The binder covered a surface of mixed character, where strands and loops run alongside a helical stretch and charged side chains lie among hydrophobic ones. That surface belongs to an AraC-type arabinose-binding/dimerisation domain-containing protein from an Acidobacteriota bacterium.

Target sequence: MRYYHWDELESVALSGDSLRKFVAGEQVSIVRTETSKGTCMPDRCFPHEAFIVVLEGAWRVRVNGHDVVVGSNQLLHLPPYARHDVESLERTLALEILPEPNASSVALSEVEPIMEDENYLWGV

Starting binder, a miniprotein of three helices: SSLQADMLIYTLMKVYKKMKKKIKGLTKEQFLSFVDRISDKFSVFGLTKKQIMKYAKKVADKLN

Modelled complex:
Amino acid sequence: MRYYHWDELESVALSGDSLRKFVAGEQVSIVRTETSKGTCMPDRCFPHEAFIVVLEGAWRVRVNGHDVVVGSNQLLHLPPYARHDVESLERTLALEILPEPNASSVALSEVEPIMEDENYLWGV
Amino acid sequence: SSLQADMLIYTLMKVYKKMKKKIKGLTKEQFLSFVDRISDKFSVFGLTKKQIMKYAKKVADKLN
């Protein structure tokens, strides 16, 4: 069991279009995403389902040519491979809920043995 | 997508910090060489090797 406070978590912004904070469970991750008014996040398509939960503001989500506005206290489910675009209609604070990627593909145990092989790390 | 990129960046930051604890005097070049050699392990994020190396460089620049 672990307790979290969003304000104590490090923000990731190197992609440039939003500020994100991550909480990774064993099977599920929660991403807190903040976007400024007018931010566009086009061509999103995930190999997994996702939920979008808007806490403040609103995102316009376009799926198959249809717009859905997800505002405060509303949520949207996206099935796997649902292609969508997102536009931030206002300053928006949202949770994106999805499977934990490290649970299935990049385990630290798989990386740790490689990191401890000094010849591998210094490869010519 | 920016979400997939930020998830990769978050993962790479965790790897960098762990390597820094285990390898005294870790350089950016050593981190980038390691990511390059294991880049197939990051394919789950749906990004190309070119994109993976681009974001690894950004992580190294931020955390160095």

All structures and outcomes here, including whether an edit strengthened, weakened or maintained binding, were computational predictions rather than measurements. The starting design, which had no reliable placement on the target, was the first baseline. Below, residues belong to the binder unless identified as the target's.

## Candidate 1

With Q4→L, D6→I and M19→Y in helix 1 and K62→H in helix 3, the design ranked lower. These edits made helix 1 more hydrophobic, but neither version had a dependable pose, so contacts could not explain the difference.

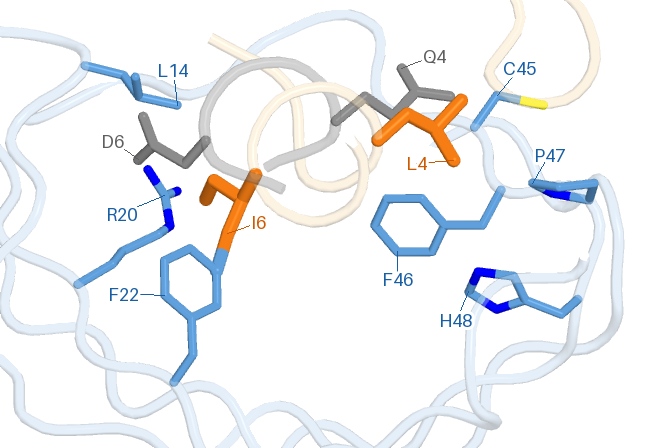
D6→I and Q4→L near target L14, R20, F22 and F46, with old side chains in gray, new ones in orange and target residues in blue. Throughout, dashed lines are the polar contacts of just the one model drawn; the text follows the consensus of the predictions, so the two can differ.

## Candidate 2

S2→D and K17→R, both in helix 1, gave a predicted gain and became the baseline. A defined pose emerged: D2 formed salt bridges with target R20 and R44 and lay against target M41, while R17 paired with target E10. Complementary charges plausibly fixed the helix in place, though the edits were not tested separately here.

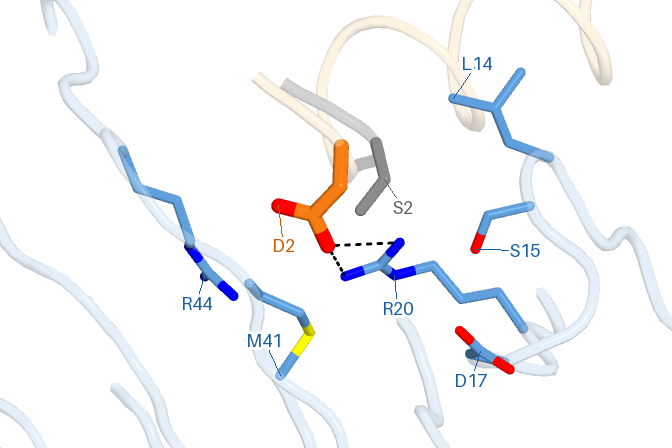
S2→D beside target R20, M41 and R44.

## Candidate 3

Computed binding went down with D6→P in helix 1 and F45→S in helix 2. Proline touched target L14 and F22 but gave up the aspartate's salt bridge to target R20. Serine only grazed the target, where phenylalanine had rested on target P101 and A103. Either loss could have mattered.

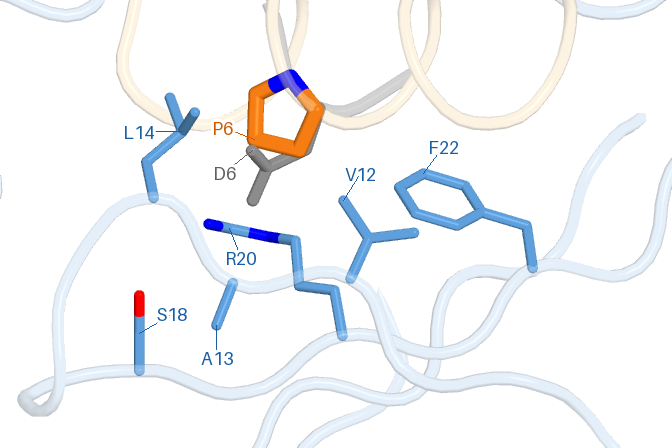
D6→P among target L14, R20 and F22.

## Candidate 4

D6→L, Y10→N and Q30→P produced a large predicted loss. The binder no longer settled on the target. Leucine could not replace D6's charge pairing with target R20, and asparagine lacked the ring that Y10 laid against target V12 and F22. Proline may also have disturbed helix 2, where Q30 had met target W122.

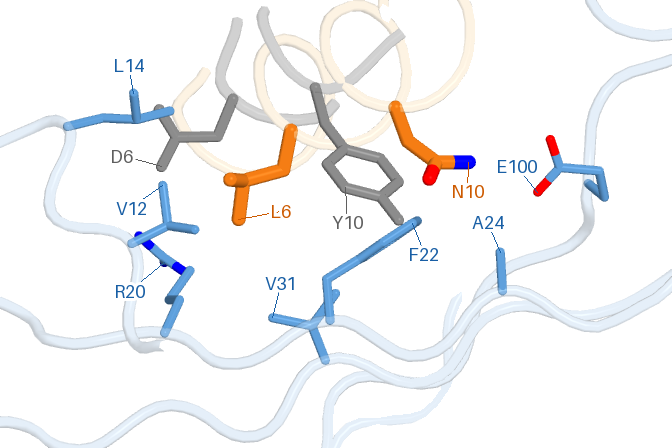
D6→L and Y10→N with target V12, R20 and F22.

## Candidate 5

The calculation disfavored D2→S, I9→K, Y10→F and R17→K. The pose became uncertain. This set undid both edits of candidate 2, removed the hydroxyl of Y10, and put a charge where I9 had contacted the target's nonpolar V12 and L14.

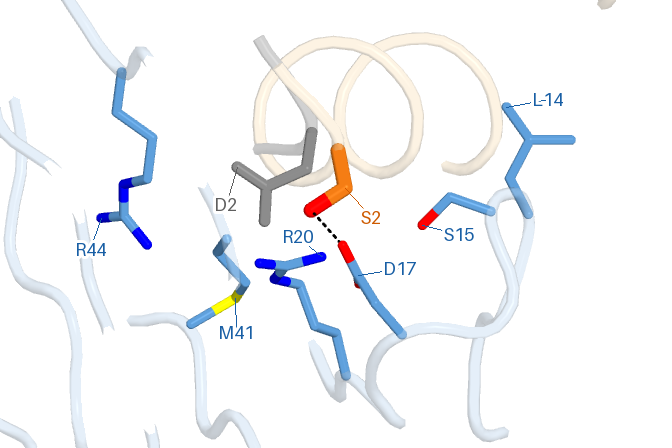
D2→S near target R20, M41 and R44.

## Candidate 6

Predicted binding was weaker with D2→S, D6→E, T11→V and K58→Q. No clear placement survived. T11 had only brushed the target and K58 had no lasting contact, so the likelier causes were the lost charge at position 2 and the longer acid at position 6, both facing target R20.

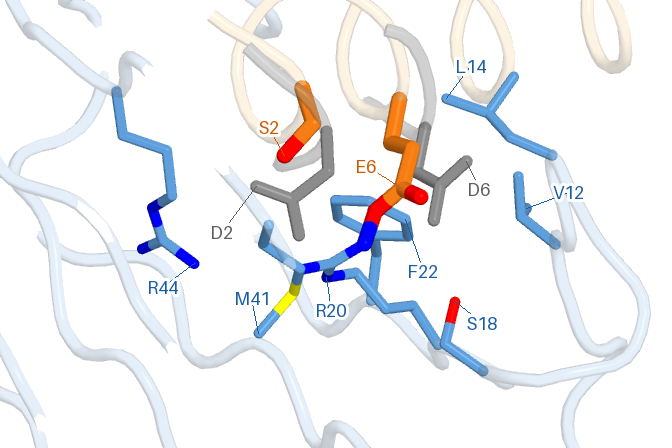
D6→E and D2→S around target R20 and R44.

## Candidate 7

A candidate combining D2→S, D6→E, Y10→F and K14→Q ranked lower. Its pose was again unresolved. Y10 had covered target V12 and F22, and K14 had reached target L108, but the aspartate edits shared with candidate 6 offered a common explanation.

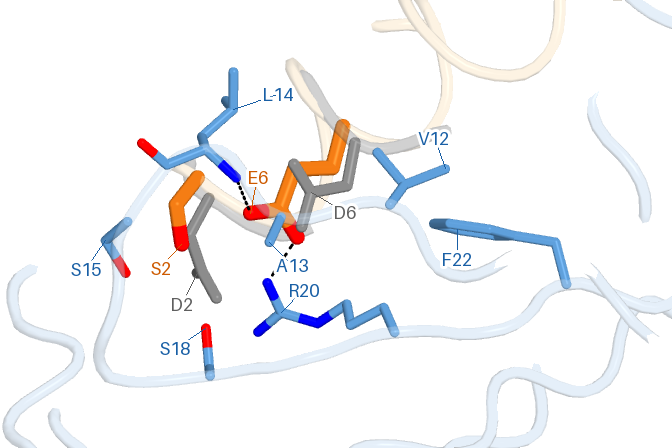
D6→E and D2→S with target S15, S18 and R20.

## Candidate 8

D2→Q, K22→V and Q30→L brought a predicted loss. The model could not place this binder reliably. Glutamine is polar but neutral, so it could not sustain D2's salt bridges. Valine likewise removed the charge that paired K22 with target E116.

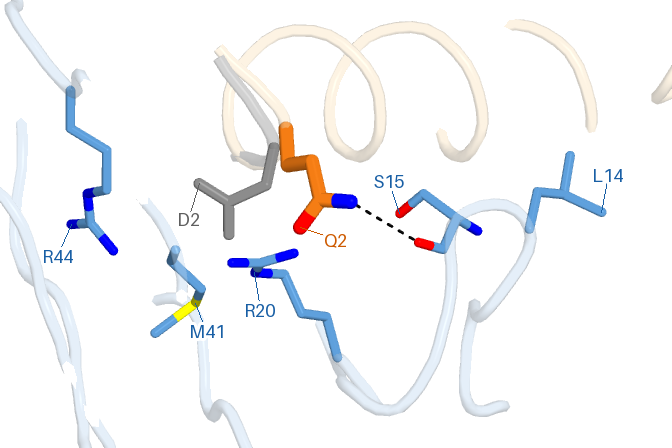
D2→Q beside target R20, M41 and R44.

## Candidate 9

With K14→I and K20→E in helix 1 and V35→I and I38→V in helix 2, computed binding went up sharply, and this became the baseline. I14 kept the contact with target L108, now through a wholly nonpolar side chain. V38 nestled against target I114 and Y120, whereas the larger isoleucine had only skimmed the former. Nearby, F34 gained target M115 and K41 gained target V111.

Helix 2 appeared to sit better against the target's helical stretch. Positions 20 and 35 made no persistent target contact, but indirect effects were possible, and no single edit could be credited.

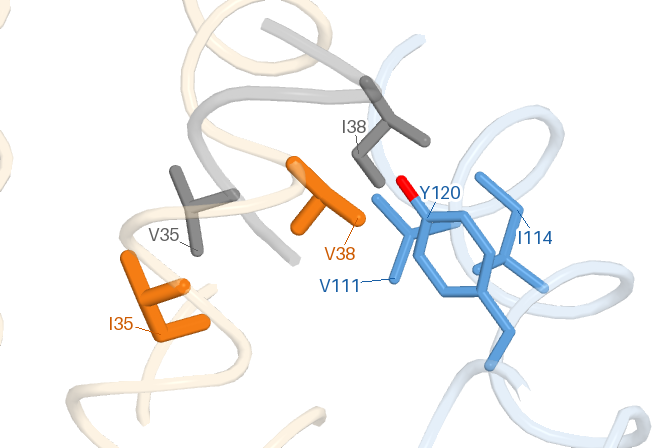
I38→V and V35→I with target V111, I114 and Y120.

## Candidate 10

Predicted binding was much weaker after D2→S, D6→E, R17→K and V44→G. The defined pose disappeared. In the baseline, D6 both paired with target R20 and hydrogen-bonded to target S15 and S18, an arrangement that may depend on its short reach. D2's charge also went, as did the side chain with which V44 touched target A103.

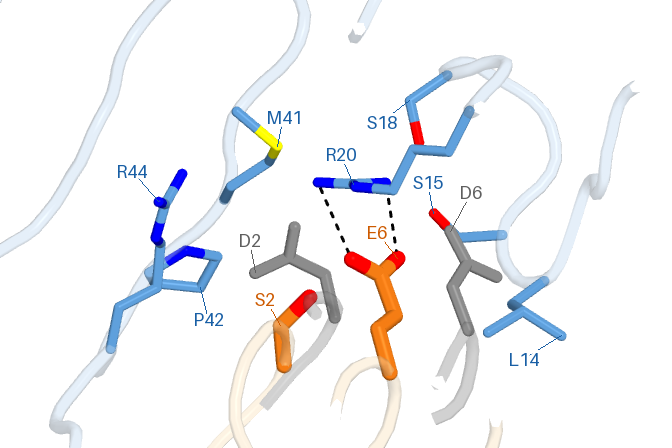
D6→E and D2→S near target S15, S18, R20 and R44.

## Candidate 11

S1→A, D6→P, R37→N and Y55→V ranked far lower. No trustworthy pose remained. Proline could not supply D6's polar interactions, and asparagine was probably too short to reproduce R37's hydrogen bonds to the backbone of target Y120 and L121. S1 and Y55 had also touched the target.

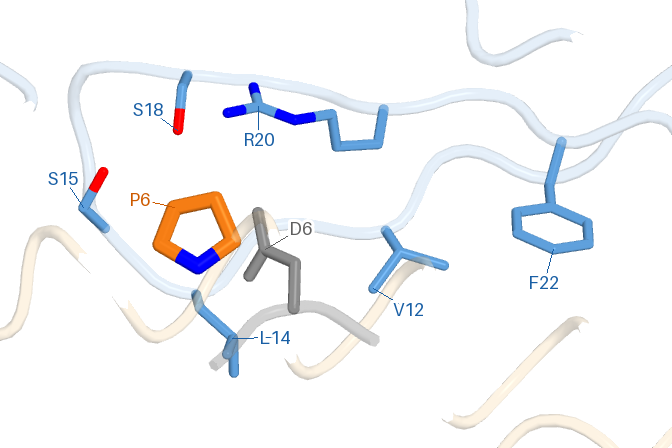
D6→P among target S15, S18, R20 and F22.

## Candidate 12

The calculation strongly disfavored Y10→R, I14→A, K18→S and I23→V. The binder shifted. R10 found a salt bridge with target E100, but A14 no longer reached target L108, S18 lost the pairing with target E112, and V23 left target L121 and W122. The new charge pair apparently could not offset the shortening of side chains along the target's helical stretch.

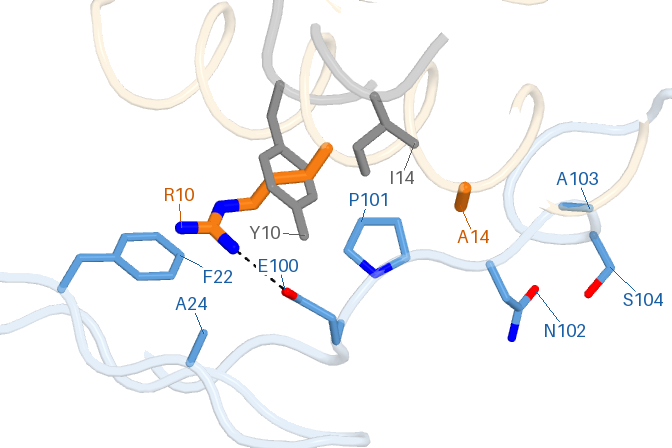
Y10→R and I14→A with target F22, E100, P101 and N102.

## Candidate 13

A5→V, D6→E, I9→M and M13→Q, all in helix 1, gave a large predicted loss. E6 retained the salt bridge to target R20 but lacked the hydrogen bonds to target S15 and S18, and D2 lost its pairing with target R44. V5 gained contact with target L14, M9 still met target V12 and L14, and Q13 hydrogen-bonded to target E10. The pattern suggested that geometry mattered at position 6 as well as charge, although the edit was not isolated.

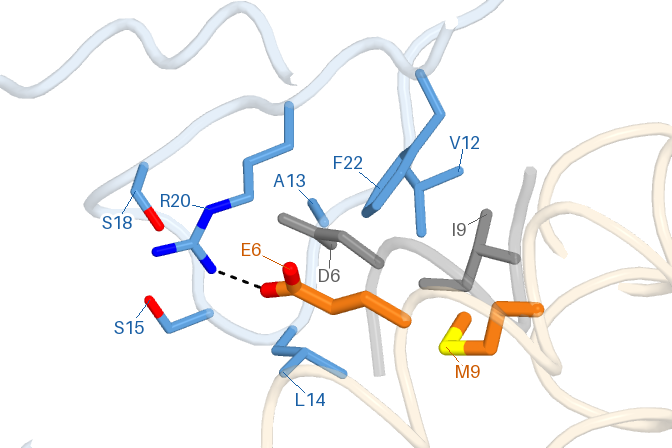
D6→E and I9→M beside target V12, L14, S15, S18 and R20.

## Candidate 14

Computed binding went down steeply with L3→K, M13→I and F34→D. The placement became unreliable. L3 had lain among target R20, F46 and L98, and F34 among target V111, I114, M115, Y120 and L121. Charged groups are costly to bury in such largely nonpolar surroundings, a likely reason for the drop.

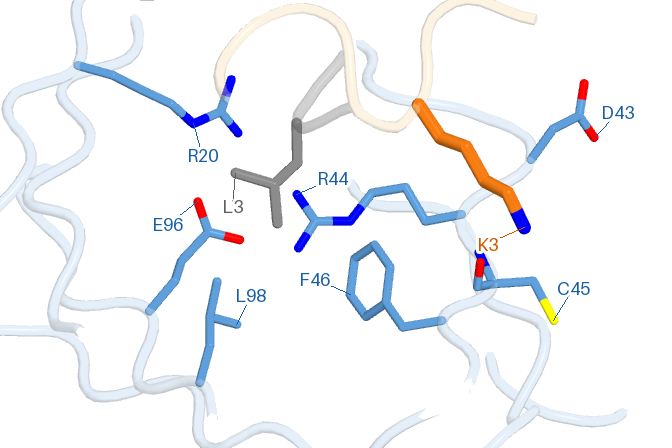
L3→K laid onto the earlier design's pose, with target R20, F46 and L98.

## Candidate 15

D2→E and L3→M ranked much lower. Although charge and hydrophobicity were preserved, the binder had no settled position. The start of helix 1 seemed sensitive to shape: glutamate reaches farther than the aspartate that bridged target R20 and R44, and methionine lacks leucine's branch.

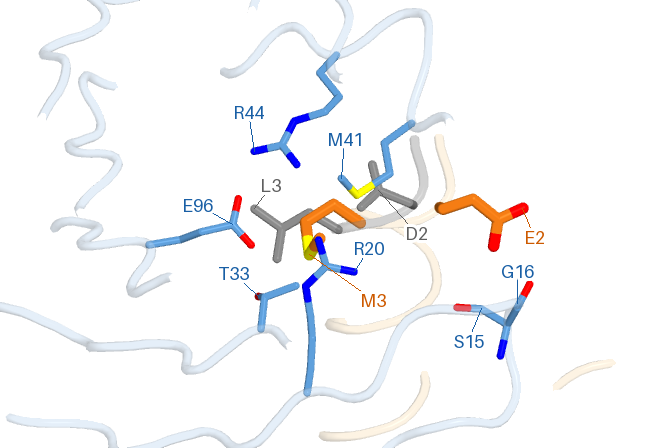
L3→M and D2→E laid onto the earlier design's pose, near target R20, M41 and R44.

## Candidate 16

For L3→V, Y10→I, R37→H and Y55→D, predicted binding was far weaker. No convincing pose was found. Smaller side chains may have failed to reach the former partners: target F46 and L98 for position 3, target F22 for position 10, the target backbone for position 37 and target S15 for position 55.

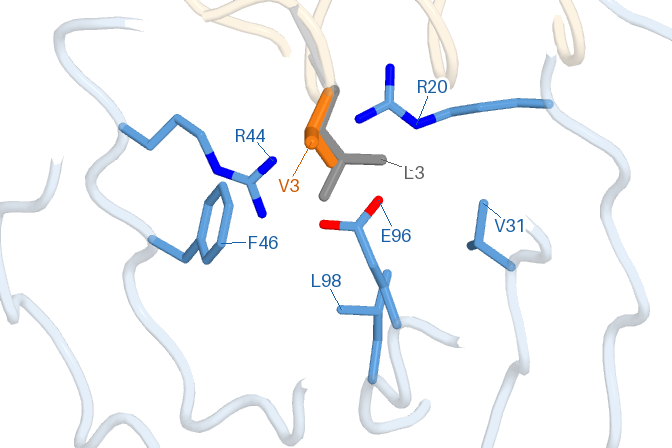
L3→V laid onto the earlier design's pose, with target R20, V31, F46 and L98.

## Candidate 17

R17→K and F34→Y were heavily disfavored by the calculation. The binder moved, and K17 made no stable contact where arginine had paired with target E10. Y34 left the hydrophobic patch and merely brushed target A107 and E110. Its hydroxyl may have been hard to bury, or lysine may have held helix 1 less well.

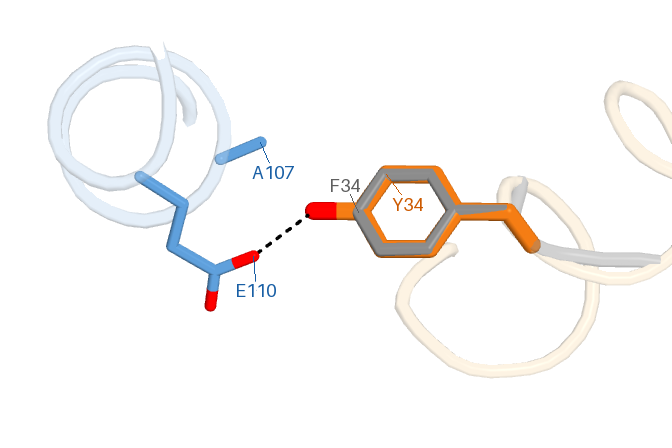
F34→Y with target A107 and E110, the old binder laid onto the new pose.

## Candidate 18

I9→L, S43→A and K58→E, one in each helix, ranked higher and became the baseline. L9 stayed against target V12 and L14, position 43 remained off the interface, and E58 gave up the lysine's hydrogen bond to the backbone of target L14. The contacts did not explain the gain. Leucine and alanine are good helix formers, so a steadier binder was one possibility.

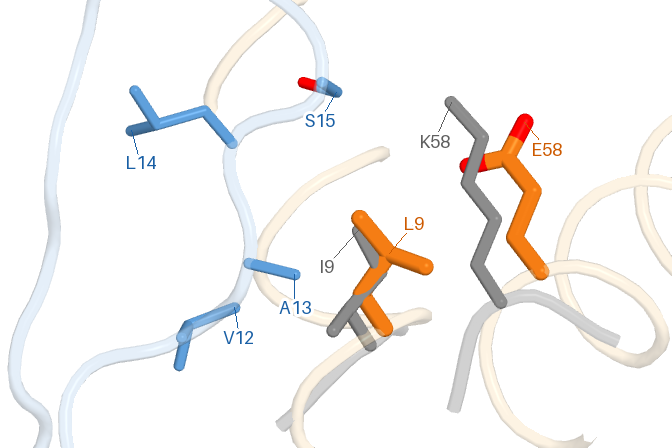
I9→L and K58→E near target V12, L14 and S15.

## Candidate 19

M7→L, F34→L, V44→Y and F45→Y led to a large predicted loss. L7 kept target F22 but lost target L98, N102 and S104, and L34 no longer reached target Y120 and L121. Both tyrosines lost the contacts that V44 and F45 had made around target A103, perhaps because that small, nonpolar surface accommodated them poorly.

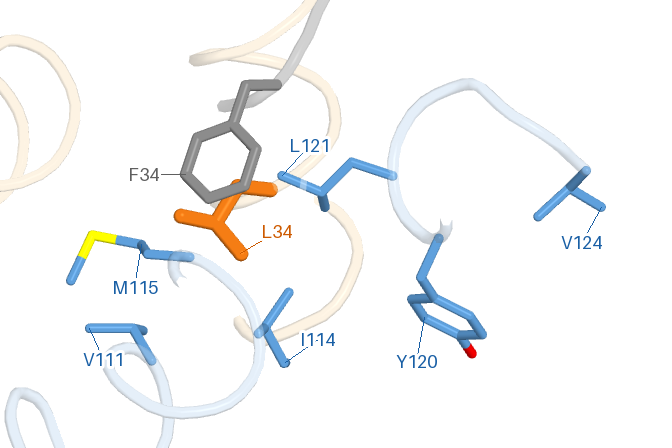
F34→L with target V111, I114, M115, Y120 and L121.

## What the target wants

Candidate 18 was the best design overall, ranking far above the start with a confidently predicted interface. It carried S2→D, I9→L, K14→I, K17→R, K20→E, V35→I, I38→V, S43→A and K58→E.

Final binder: SDLQADMLLYTLMIVYRKMEKKIKGLTKEQFLSFIDRVSDKFAVFGLTKKQIMKYAKEVADKLN

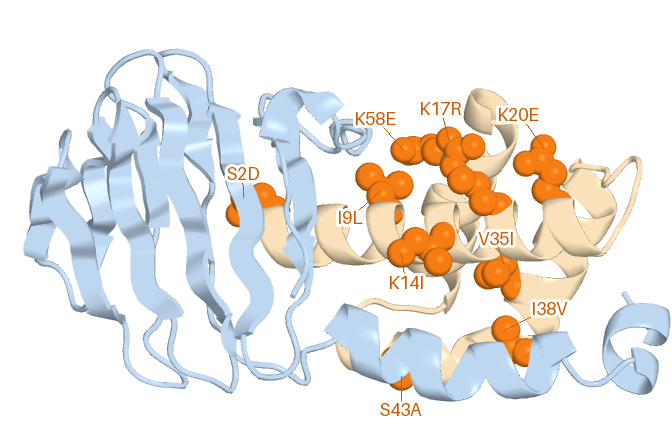
The final complex, with the target in pale blue, the binder in pale orange and side chains that differ from the start as orange spheres.

Because edits came in groups, preferences at single positions remain inferences. On helix 1, the predictions favor short acids, D2 and D6, facing target R20, with D2 also reaching target R44 and D6 target S15. They favor R17, K18 and K22 opposite target E10, E112 and E116. Among these charges, L3, M7, L9, Y10 and I14 supply hydrophobic contact with the target's strands, loops and L108.

On helix 2, the predictions favor phenylalanine at position 34 and a compact valine at 38 against the target patch around I114 and Y120. R37 provides the reach to bond with the target backbone, while nonpolar F42, V44 and F45 cover the target helix from A103 to V111.

The predictions argue against neutralizing or lengthening the aspartates, placing charges at positions 3 or 34, shortening side chains that reach the target's helical stretch, and introducing tyrosine on the nonpolar face of helix 2.